The target is a MarR family transcriptional regulator from Vibrionaceae: MISGTKIKTFTDNIMAFRELVHDEIHPMQMVAFLEVMSTLPLTVSANHLCERFGISQASASRHCRVLTDRAGPNRKGYDICCWVYEPSDHRTKYLELTEKGRDLVEILNKRFK

The starting binder is an antibody Fv, numbered sequentially along each chain: VH: EVQLVESGGGLIQPGGSLRLSCAASGLNLSSYYLHWVRQAPGKGLEWVSVLSYGVIENYADSVKGRFTISRNNSKNTLYLQMNSLRAEDTAIYYCARAELRYFDSWGQGTLVTVSS VL: DIQMTQSPSSVSASVGDRVTITCRASQGIKKYLAWYQQKPGKAPQLLIYAAKNLHSGVPPRFSGSGSGTDFTLTITSLQPEDFASYYCQQSYGHYPLTFGGGTKVEIK

A model of the two together, with the target as the first chain:
């Protein structure tokens, strides 16, 4: 049995991403952001998304970049995540929330509880 | 120098409520991962809750629905609201900071005793 | 949830002894394991992070090793200040964080 209220909440959350971030935000970008919200620090990398969600490395890398302030050369990203390196290993970078990303979480929480 | 000071522990009857506080100095709470970890008398450590990025809460299954983690940035203070307390919640409660994954700063702890 | 099985639960040892404590995770956690030391009446303190790295100020007689599921903490020459309880803790992937059951190192 599925709740009609839960279905509406799910829809409203998807629409909030479109309104607050970008009207063409890709579903995997939403998934990646939610994964950052739900995991321990220094967990979500492009490789993590590949392994967990079964997407290609190129796709994962592209989606991660779009969540940051720079989607590519001379291309602005959404700036809801930023790259962080593990202090002892400068080879792997991970997504963490920016201040804008944290503000988005608070708005989502207020709107769709 | 980072300091974490817990308060608000005490003796309470089963079913009661308490709010623990953790006053922080030498750090900005919004920049770190703040946890509650508890230790029953003579027992091991048990993770209780985290406030990630200052806005995302996670809980151990044993306390879900009864405990609520929160913060007040202007007071630089972390809270743990504990409701429907049970005897098994008796423990020293530590506030702990993780810069990332590992608890590099701990408070002194505050004792909560749940007994008839 | 990832369960951490720590052994032994206690060990009696003398100053100068080599002490080995093991910790096993119920699934692979890569290197994301910490060791904490807790003296009686005190809060825990970080000893080792990322399985093998000594936290600032930790004497070199402490060492950590392992990855995946099996991890070891070794004290190569036990000193009087090392009589304490030791806990491993995993921080891999998703919450919850979990600790091993602890090892009490006692004077013989």
């Amino acid at each position: 049995m599925i709740s009609g209220t839960k279905i509406k909440t799910f829809t409203d959350n998807i629409m909030a991403f479109r309104e607050l971030v970008h009207d063409e935000i890709h579903p995997m970008q939403m998934v990646a952001f939610l994964e950052v919200m739900s995991t321990l620090p220094l967990t979500v990398s492009a490789n993590h998304l590949c392994e967990r969600f079964g997407i290609s490395q190129a796709s994962a890398s592209r989606h991660c970049r779009v969540l940051t302030d720079r989607a590519g050369p001379n291309r602005k990203g959404y700036d809801i995540c930023c790259w962080v390196y593990e202090p002892s290993d400068h080879r792997t970078k991970y997504l963490e929330l920016t201040e804008k990303g944290r503000d988005l979480v608070e708005i989502l929480n207020k709107r769709f509880k | 120098e980072v300091q974490l000071v817990e308060s608000g522990g005490g003796l309470i009857q089963p079913g009661g409520s308490l709010r623990l506080s953790c006053a922080a100095s030498g750090l900005n709470l919004s920049s770190y991962y703040l946890h509650w970890v508890r230790q029953a008398p003579g027992k091991g450590l048990e993770w209780v809750s985290v406030l990630s990025y200052g806005v995302i809460e996670n809980y151990a299954d044993s306390v879900k629905g009864r405990f609520t983690i929160s913060r007040n940035n202007s007071k630089n203070t972390l809270y743990l609201q504990m409701n429907s307390l049970r005897a098994e919640d008796t423990a020293i409660y530590y506030c702990a900071r993780a810069e990332l994954r590992y608890f590099d700063s701990w408070g002194q702890g505050t004792l909560v005793t749940v007994s008839s | 949830d990832i369960q951490m099985t720590q052994s032994p639960s206690s060990v009696s040892a003398s100053v100068g002894d080599r002490v080995t404590i093991t910790c096993r995770a119920s699934q692979g956690i890569k290197k994301y394991l910490a060791w904490y030391q807790q003296k009686p009446g005190k809060a825990p303190q970080l000893l080792i992070y990322a399985a093998k790295n000594l936290h600032s100020g930790v004497p070199p007689r402490f060492s950590g090793s392992g990855s995946g599921t099996d991890f070891t903490l070794t004290i190569t020459s036990l000193q009087p200040e090392d009589f304490a309880s030791y806990y491993c803790q995993q921080s891999y992937g998703h919450y919850p964080l979990t600790f091993g059951g602890g090892t009490k190192v006692e004077i013989k």

The site centers on a target loop running from Thr39 to Thr43, with neighboring helix and strand residues. Light-chain CDR-L3 lies against target Thr39 and Leu40, heavy-chain CDR-H3 meets Pro41 and Leu42, and CDR-H2 reaches Met37, Glu96, Leu97 and the helix bearing Arg102 and Val105. All structures and effects on binding here are computed judgments about a modelled interface, not measurements.

Problem: The first mutant has leucine in place of light-chain Tyr95, which rests against target Leu40. Would it be predicted to bind more weakly than the starting design, or more strongly?

Solution: Probably neither; the two are roughly equal, and tyrosine stays. Leucine also rests against Leu40, suggesting that this nonpolar contact needs neither a ring nor a hydroxyl.

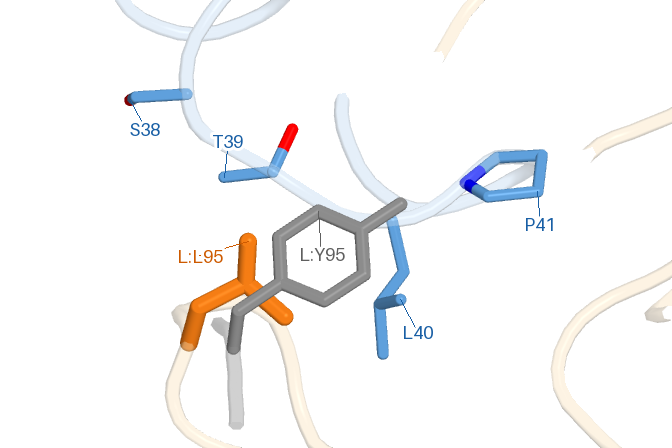
Leucine (orange) in place of light-chain Tyr95 (gray), with target Ser38, Thr39, Leu40 and Pro41 in blue. In every panel, a dashed line is a polar contact in that particular model; the text counts only contacts that most of the models share.

Problem: Light-chain Leu97 also touches target Leu40. With aspartate in place of Leu97, is the target expected to be bound less tightly?

Solution: Yes, far less tightly in the prediction, so leucine stays. The mutant cannot be placed reliably on the target. A plausible cause is the cost of burying a charge beside a hydrocarbon side chain.

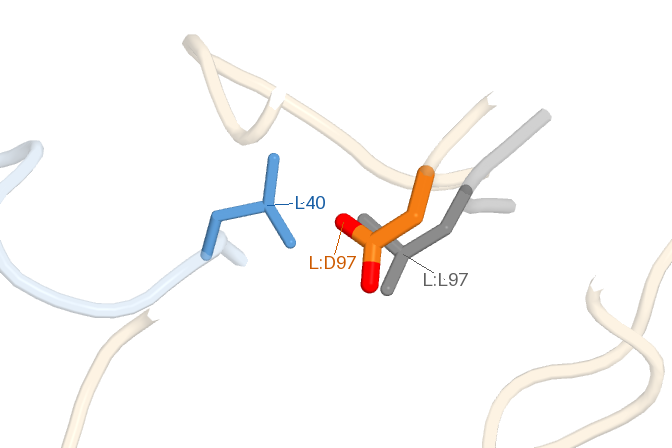
Aspartate in place of light-chain Leu97, with target Leu40.

Problem: Does phenylalanine in place of light-chain Leu97, at the same contact with target Leu40, weaken predicted binding?

Solution: Yes, greatly, and leucine is again retained. No dependable pose emerges. Phenylalanine is hydrophobic too, so the likelier difficulty is fitting its large, rigid ring.

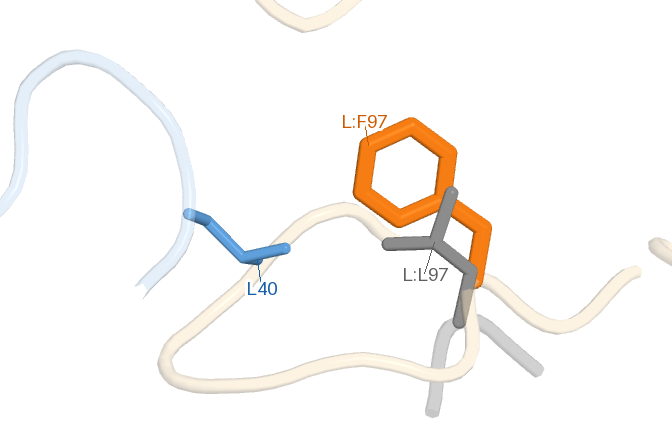
Phenylalanine in place of light-chain Leu97, with target Leu40.

Problem: Light-chain His94 lies against target Thr39. Does proline in place of His94 make the modelled binder less effective?

Solution: Yes, less effective, and the substitution is dropped. The arrangement of the complex becomes uncertain. Proline restricts the backbone and lacks a polar side chain, either of which could unsettle CDR-L3.

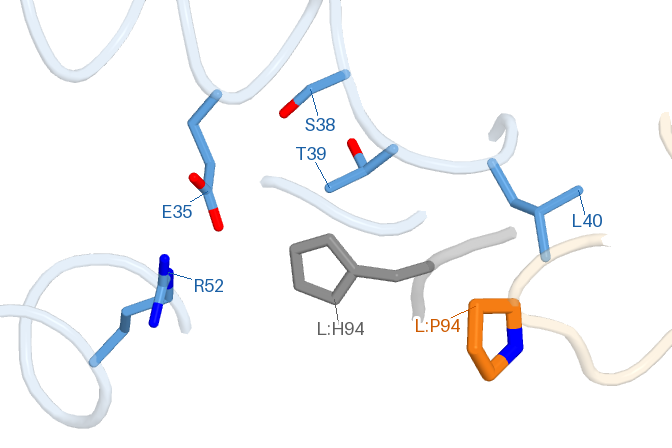
Proline in place of light-chain His94, with target Glu35, Thr39, Leu40 and Arg52.

Problem: Another mutant has tyrosine in place of light-chain His94, the neighbor of target Thr39. Would its predicted binding be weaker than that of the best design so far, or stronger?

Solution: Stronger, most likely, and it becomes the best design so far. Tyrosine keeps the Thr39 contact, lies against target Glu35 and His48, and hydrogen-bonds to Glu35 and Arg52, although heavy-chain Leu100 loses touch with target Pro87. Its longer reach and its hydroxyl, which can both donate and accept hydrogen bonds, seem to suit these oppositely charged residues.

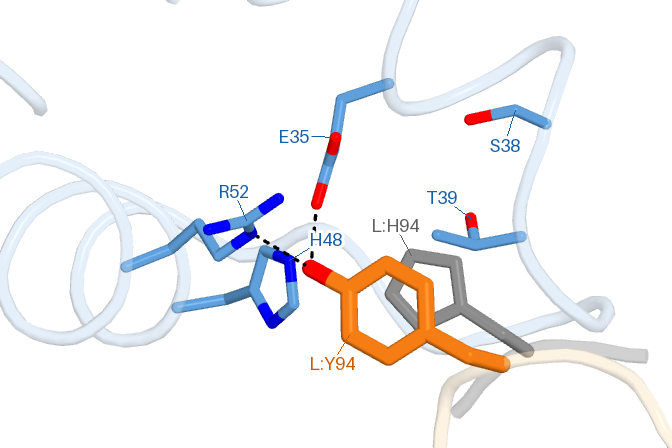
Tyrosine in place of light-chain His94, with target Glu35, Thr39, His48 and Arg52.

Problem: Heavy-chain Ser30, in CDR-H1, has no consistent contact with the target. With lysine in place of Ser30, is the target expected to be bound less tightly?

Solution: No, about equally tightly in the model, so serine stays. Lysine finds no lasting partner either. Elsewhere, heavy-chain Tyr33 gains a hydrogen bond to target Glu96 and heavy-chain Leu100 regains target Pro87, without a net benefit.

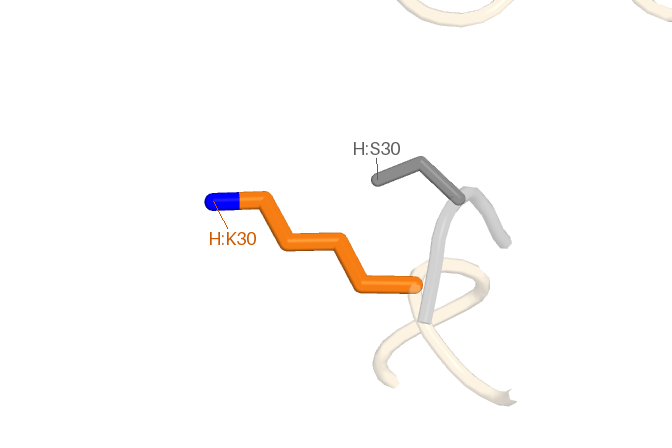
Lysine in place of heavy-chain Ser30, with the earlier binder overlaid on the new pose and no target residue near enough to draw.

Problem: Light-chain Tyr92 only grazes target Leu40. Does histidine in place of Tyr92 weaken predicted binding?

Solution: No, it looks unaffected, and tyrosine is kept. Histidine brushes Leu40 just as lightly, so probably neither ring contributes much.

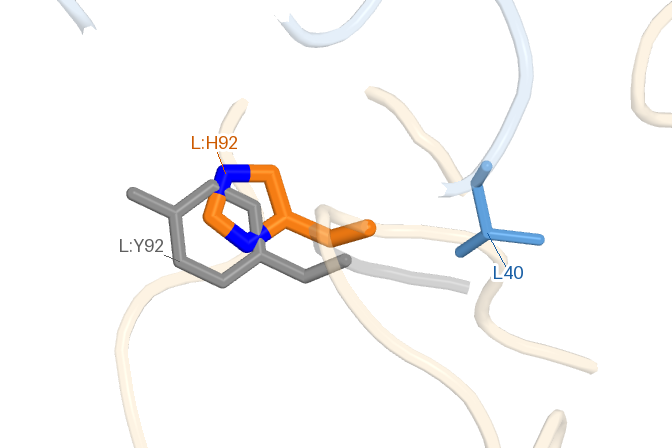
Histidine in place of light-chain Tyr92, with target Leu40.

Problem: Heavy-chain Ser52, in CDR-H2, makes no regular contact with the target. Does isoleucine in place of Ser52 make the modelled binder less effective?

Solution: No, more effective, and Ile52 joins light-chain Tyr94 in the best design so far. Isoleucine does not engage the target either, so contacts do not explain the gain. It might steady the loop carrying heavy-chain Tyr53 and Ile56, but that is conjecture.

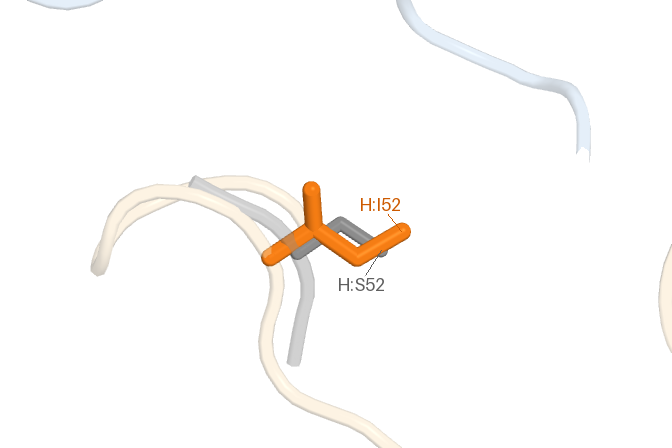
Isoleucine in place of heavy-chain Ser52, with no target residue near enough to draw.

Problem: Heavy-chain Ser31 has no stable partner on the target. Would a mutant with lysine in place of Ser31 be predicted to bind more weakly than the best design so far, or more strongly?

Solution: Probably neither, and serine stays. Lysine also remains unengaged, so its charge apparently has nothing to act on.

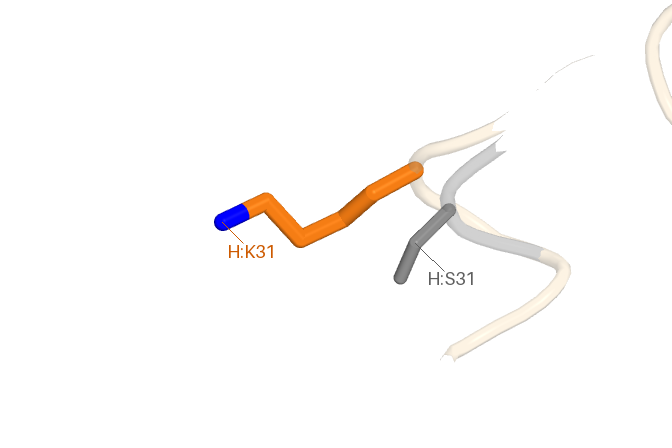
Lysine in place of heavy-chain Ser31, with no target residue near enough to draw.

Problem: Light-chain Tyr94 hydrogen-bonds to target Glu35 and Arg52 and lies against Glu35, Thr39 and His48. With tryptophan in place of Tyr94, is the target expected to be bound less tightly?

Solution: Yes, predicted binding is looser, and tyrosine is retained. Tryptophan touches Thr39, His48 and Arg52, but the hydrogen bonds disappear. Extra ring surface apparently cannot replace a well-placed hydroxyl.

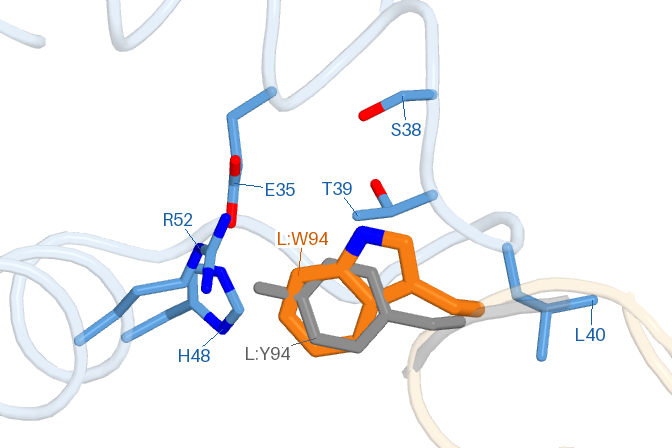
Tryptophan in place of light-chain Tyr94, with target Glu35, Thr39, His48 and Arg52.

Problem: Light-chain Gly93 forms a backbone-to-backbone hydrogen bond with target Leu40. Does serine in place of Gly93 weaken predicted binding?

Solution: No, it looks unaffected, and glycine stays. The backbone bond survives, and heavy-chain Arg101 gains a hydrogen bond to target Thr43. The position seems to tolerate a side chain, though serine's adds no contact of its own.

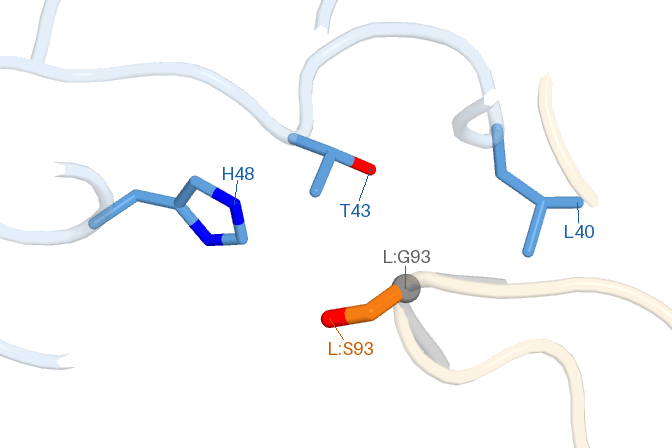
Serine in place of light-chain Gly93, with target Leu40, Thr43 and His48.

Problem: Consider proline in place of light-chain Tyr94, which bonds to target Glu35 and Arg52 and touches Thr39 and His48. Is the modelled binder less effective?

Solution: Yes, far less effective, so tyrosine stays. As with the earlier proline, there is no trustworthy pose. The mutant gives up tyrosine's ring and hydroxyl and may also distort the loop.

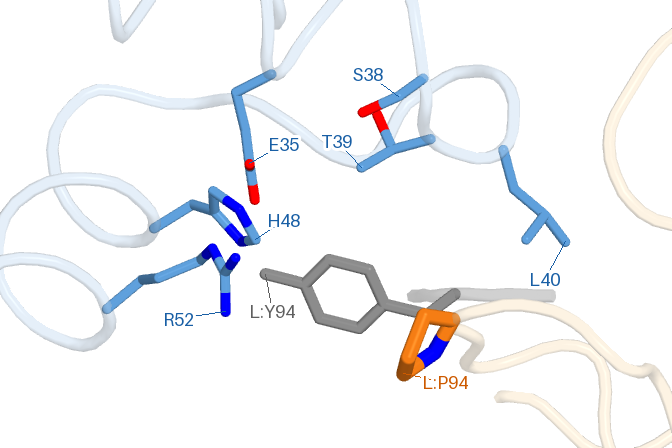
Proline in place of light-chain Tyr94, with target Glu35, Thr39, His48 and Arg52.

Problem: Alanine in place of light-chain Leu97 shortens a side chain that meets target Leu40. Would this mutant be predicted to bind more weakly than the best design so far, or more strongly?

Solution: Probably neither; they are roughly equal, and leucine is kept. Alanine scarcely reaches Leu40. Heavy-chain Arg101 gains contact with target Leu42 and takes over the salt bridge to target Glu86 from light-chain Lys31, while light-chain Tyr32 also meets Glu86. Leucine's own contact thus seems dispensable, suggesting that aspartate and phenylalanine suffer from the charge and bulk they introduce.

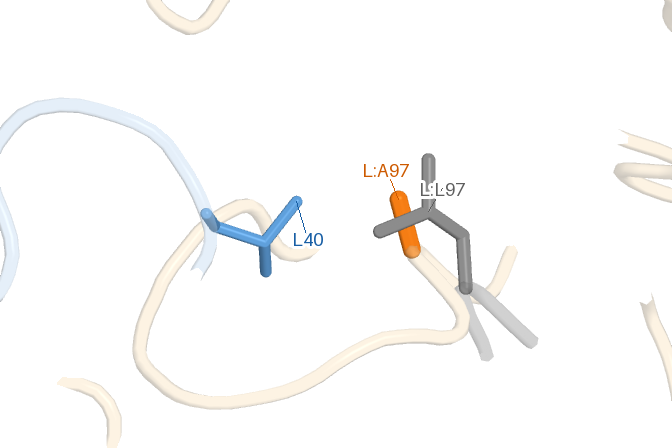
Alanine in place of light-chain Leu97, with target Leu40.

Problem: Histidine in place of light-chain Tyr94 restores the original residue where tyrosine engages target Glu35, Thr39, His48 and Arg52. Is the target expected to be bound less tightly?

Solution: Yes, less tightly in the prediction, and tyrosine remains. Histidine hydrogen-bonds to Glu35 and touches Thr39 and Arg52, but loses the hydrogen bond to Arg52 and the contact with His48. It is probably too short to link these residues as tyrosine does.

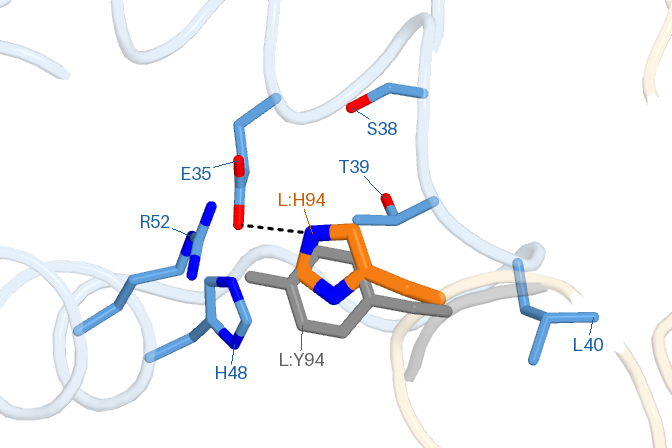
Histidine in place of light-chain Tyr94, with target Glu35, Thr39, His48 and Arg52.

Problem: Light-chain Gly93 holds target Leu40 through its backbone alone. Does phenylalanine in place of Gly93 weaken predicted binding?

Solution: No, it strengthens it, and the substitution is carried forward. The backbone bond persists, and the ring settles against target Thr43 and His48. Heavy-chain Arg101 gains contact with target Leu40 and a hydrogen bond to Thr43, while light-chain Lys30 forms a salt bridge with target Glu51. Serine brings the same Arg101 bond to Thr43 without benefit, so the gain more likely comes from the ring covering unused surface, perhaps helped by the other new contacts.

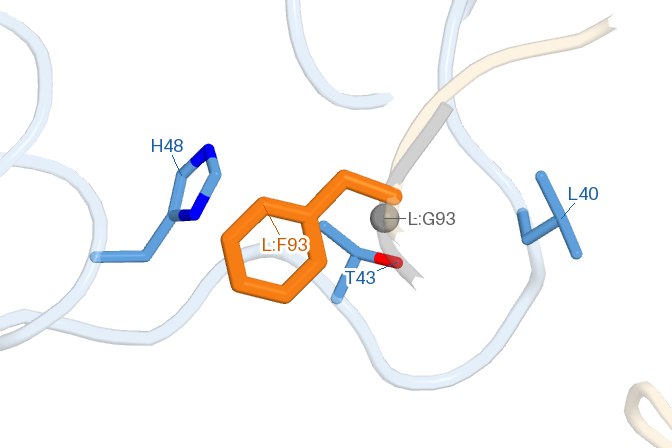
Phenylalanine in place of light-chain Gly93, with target Leu40, Thr43 and His48.

The best design overall combines heavy-chain Ile52 with light-chain Phe93 and Tyr94. It is predicted to bind far better than the starting design, with moderate confidence in the modelled interface.

Its sequence is: VH: EVQLVESGGGLIQPGGSLRLSCAASGLNLSSYYLHWVRQAPGKGLEWVSVLIYGVIENYADSVKGRFTISRNNSKNTLYLQMNSLRAEDTAIYYCARAELRYFDSWGQGTLVTVSS VL: DIQMTQSPSSVSASVGDRVTITCRASQGIKKYLAWYQQKPGKAPQLLIYAAKNLHSGVPPRFSGSGSGTDFTLTITSLQPEDFASYYCQQSYFYYPLTFGGGTKVEIK

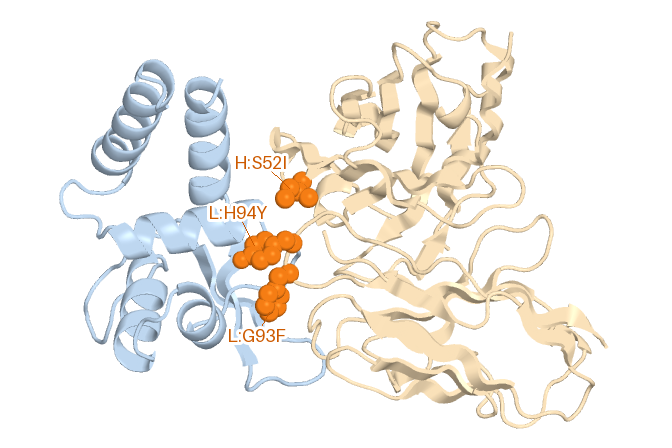
The whole final complex, with the target pale blue, the binder pale orange and the side chains that differ from the start as orange spheres.

The predictions favor a binder that surrounds target Leu40 and reaches the helical residues beside it. Light-chain position 94 does best with tyrosine, bridging target Glu35 and Arg52. Light-chain position 93 favors phenylalanine against target Thr43 and His48, with its backbone bonded to Leu40. Nearby, light-chain position 95 accepts tyrosine or leucine, and position 97 leucine or alanine.

On the heavy chain, isoleucine is preferred to serine at position 52, for reasons the contacts leave open. Other heavy-chain residues carry the interface but are untested by substitution: Tyr33, Leu100 and Arg101 hold the target loop, Tyr53 hydrogen-bonds to target Glu96, and Ile56 covers target Met37 and Val105.

Lysine at heavy-chain position 30 or 31 and histidine at light-chain position 92 offer no predicted gain. The predictions argue against histidine, tryptophan and especially proline at light-chain position 94, and against negative charge or aromatic bulk at light-chain position 97.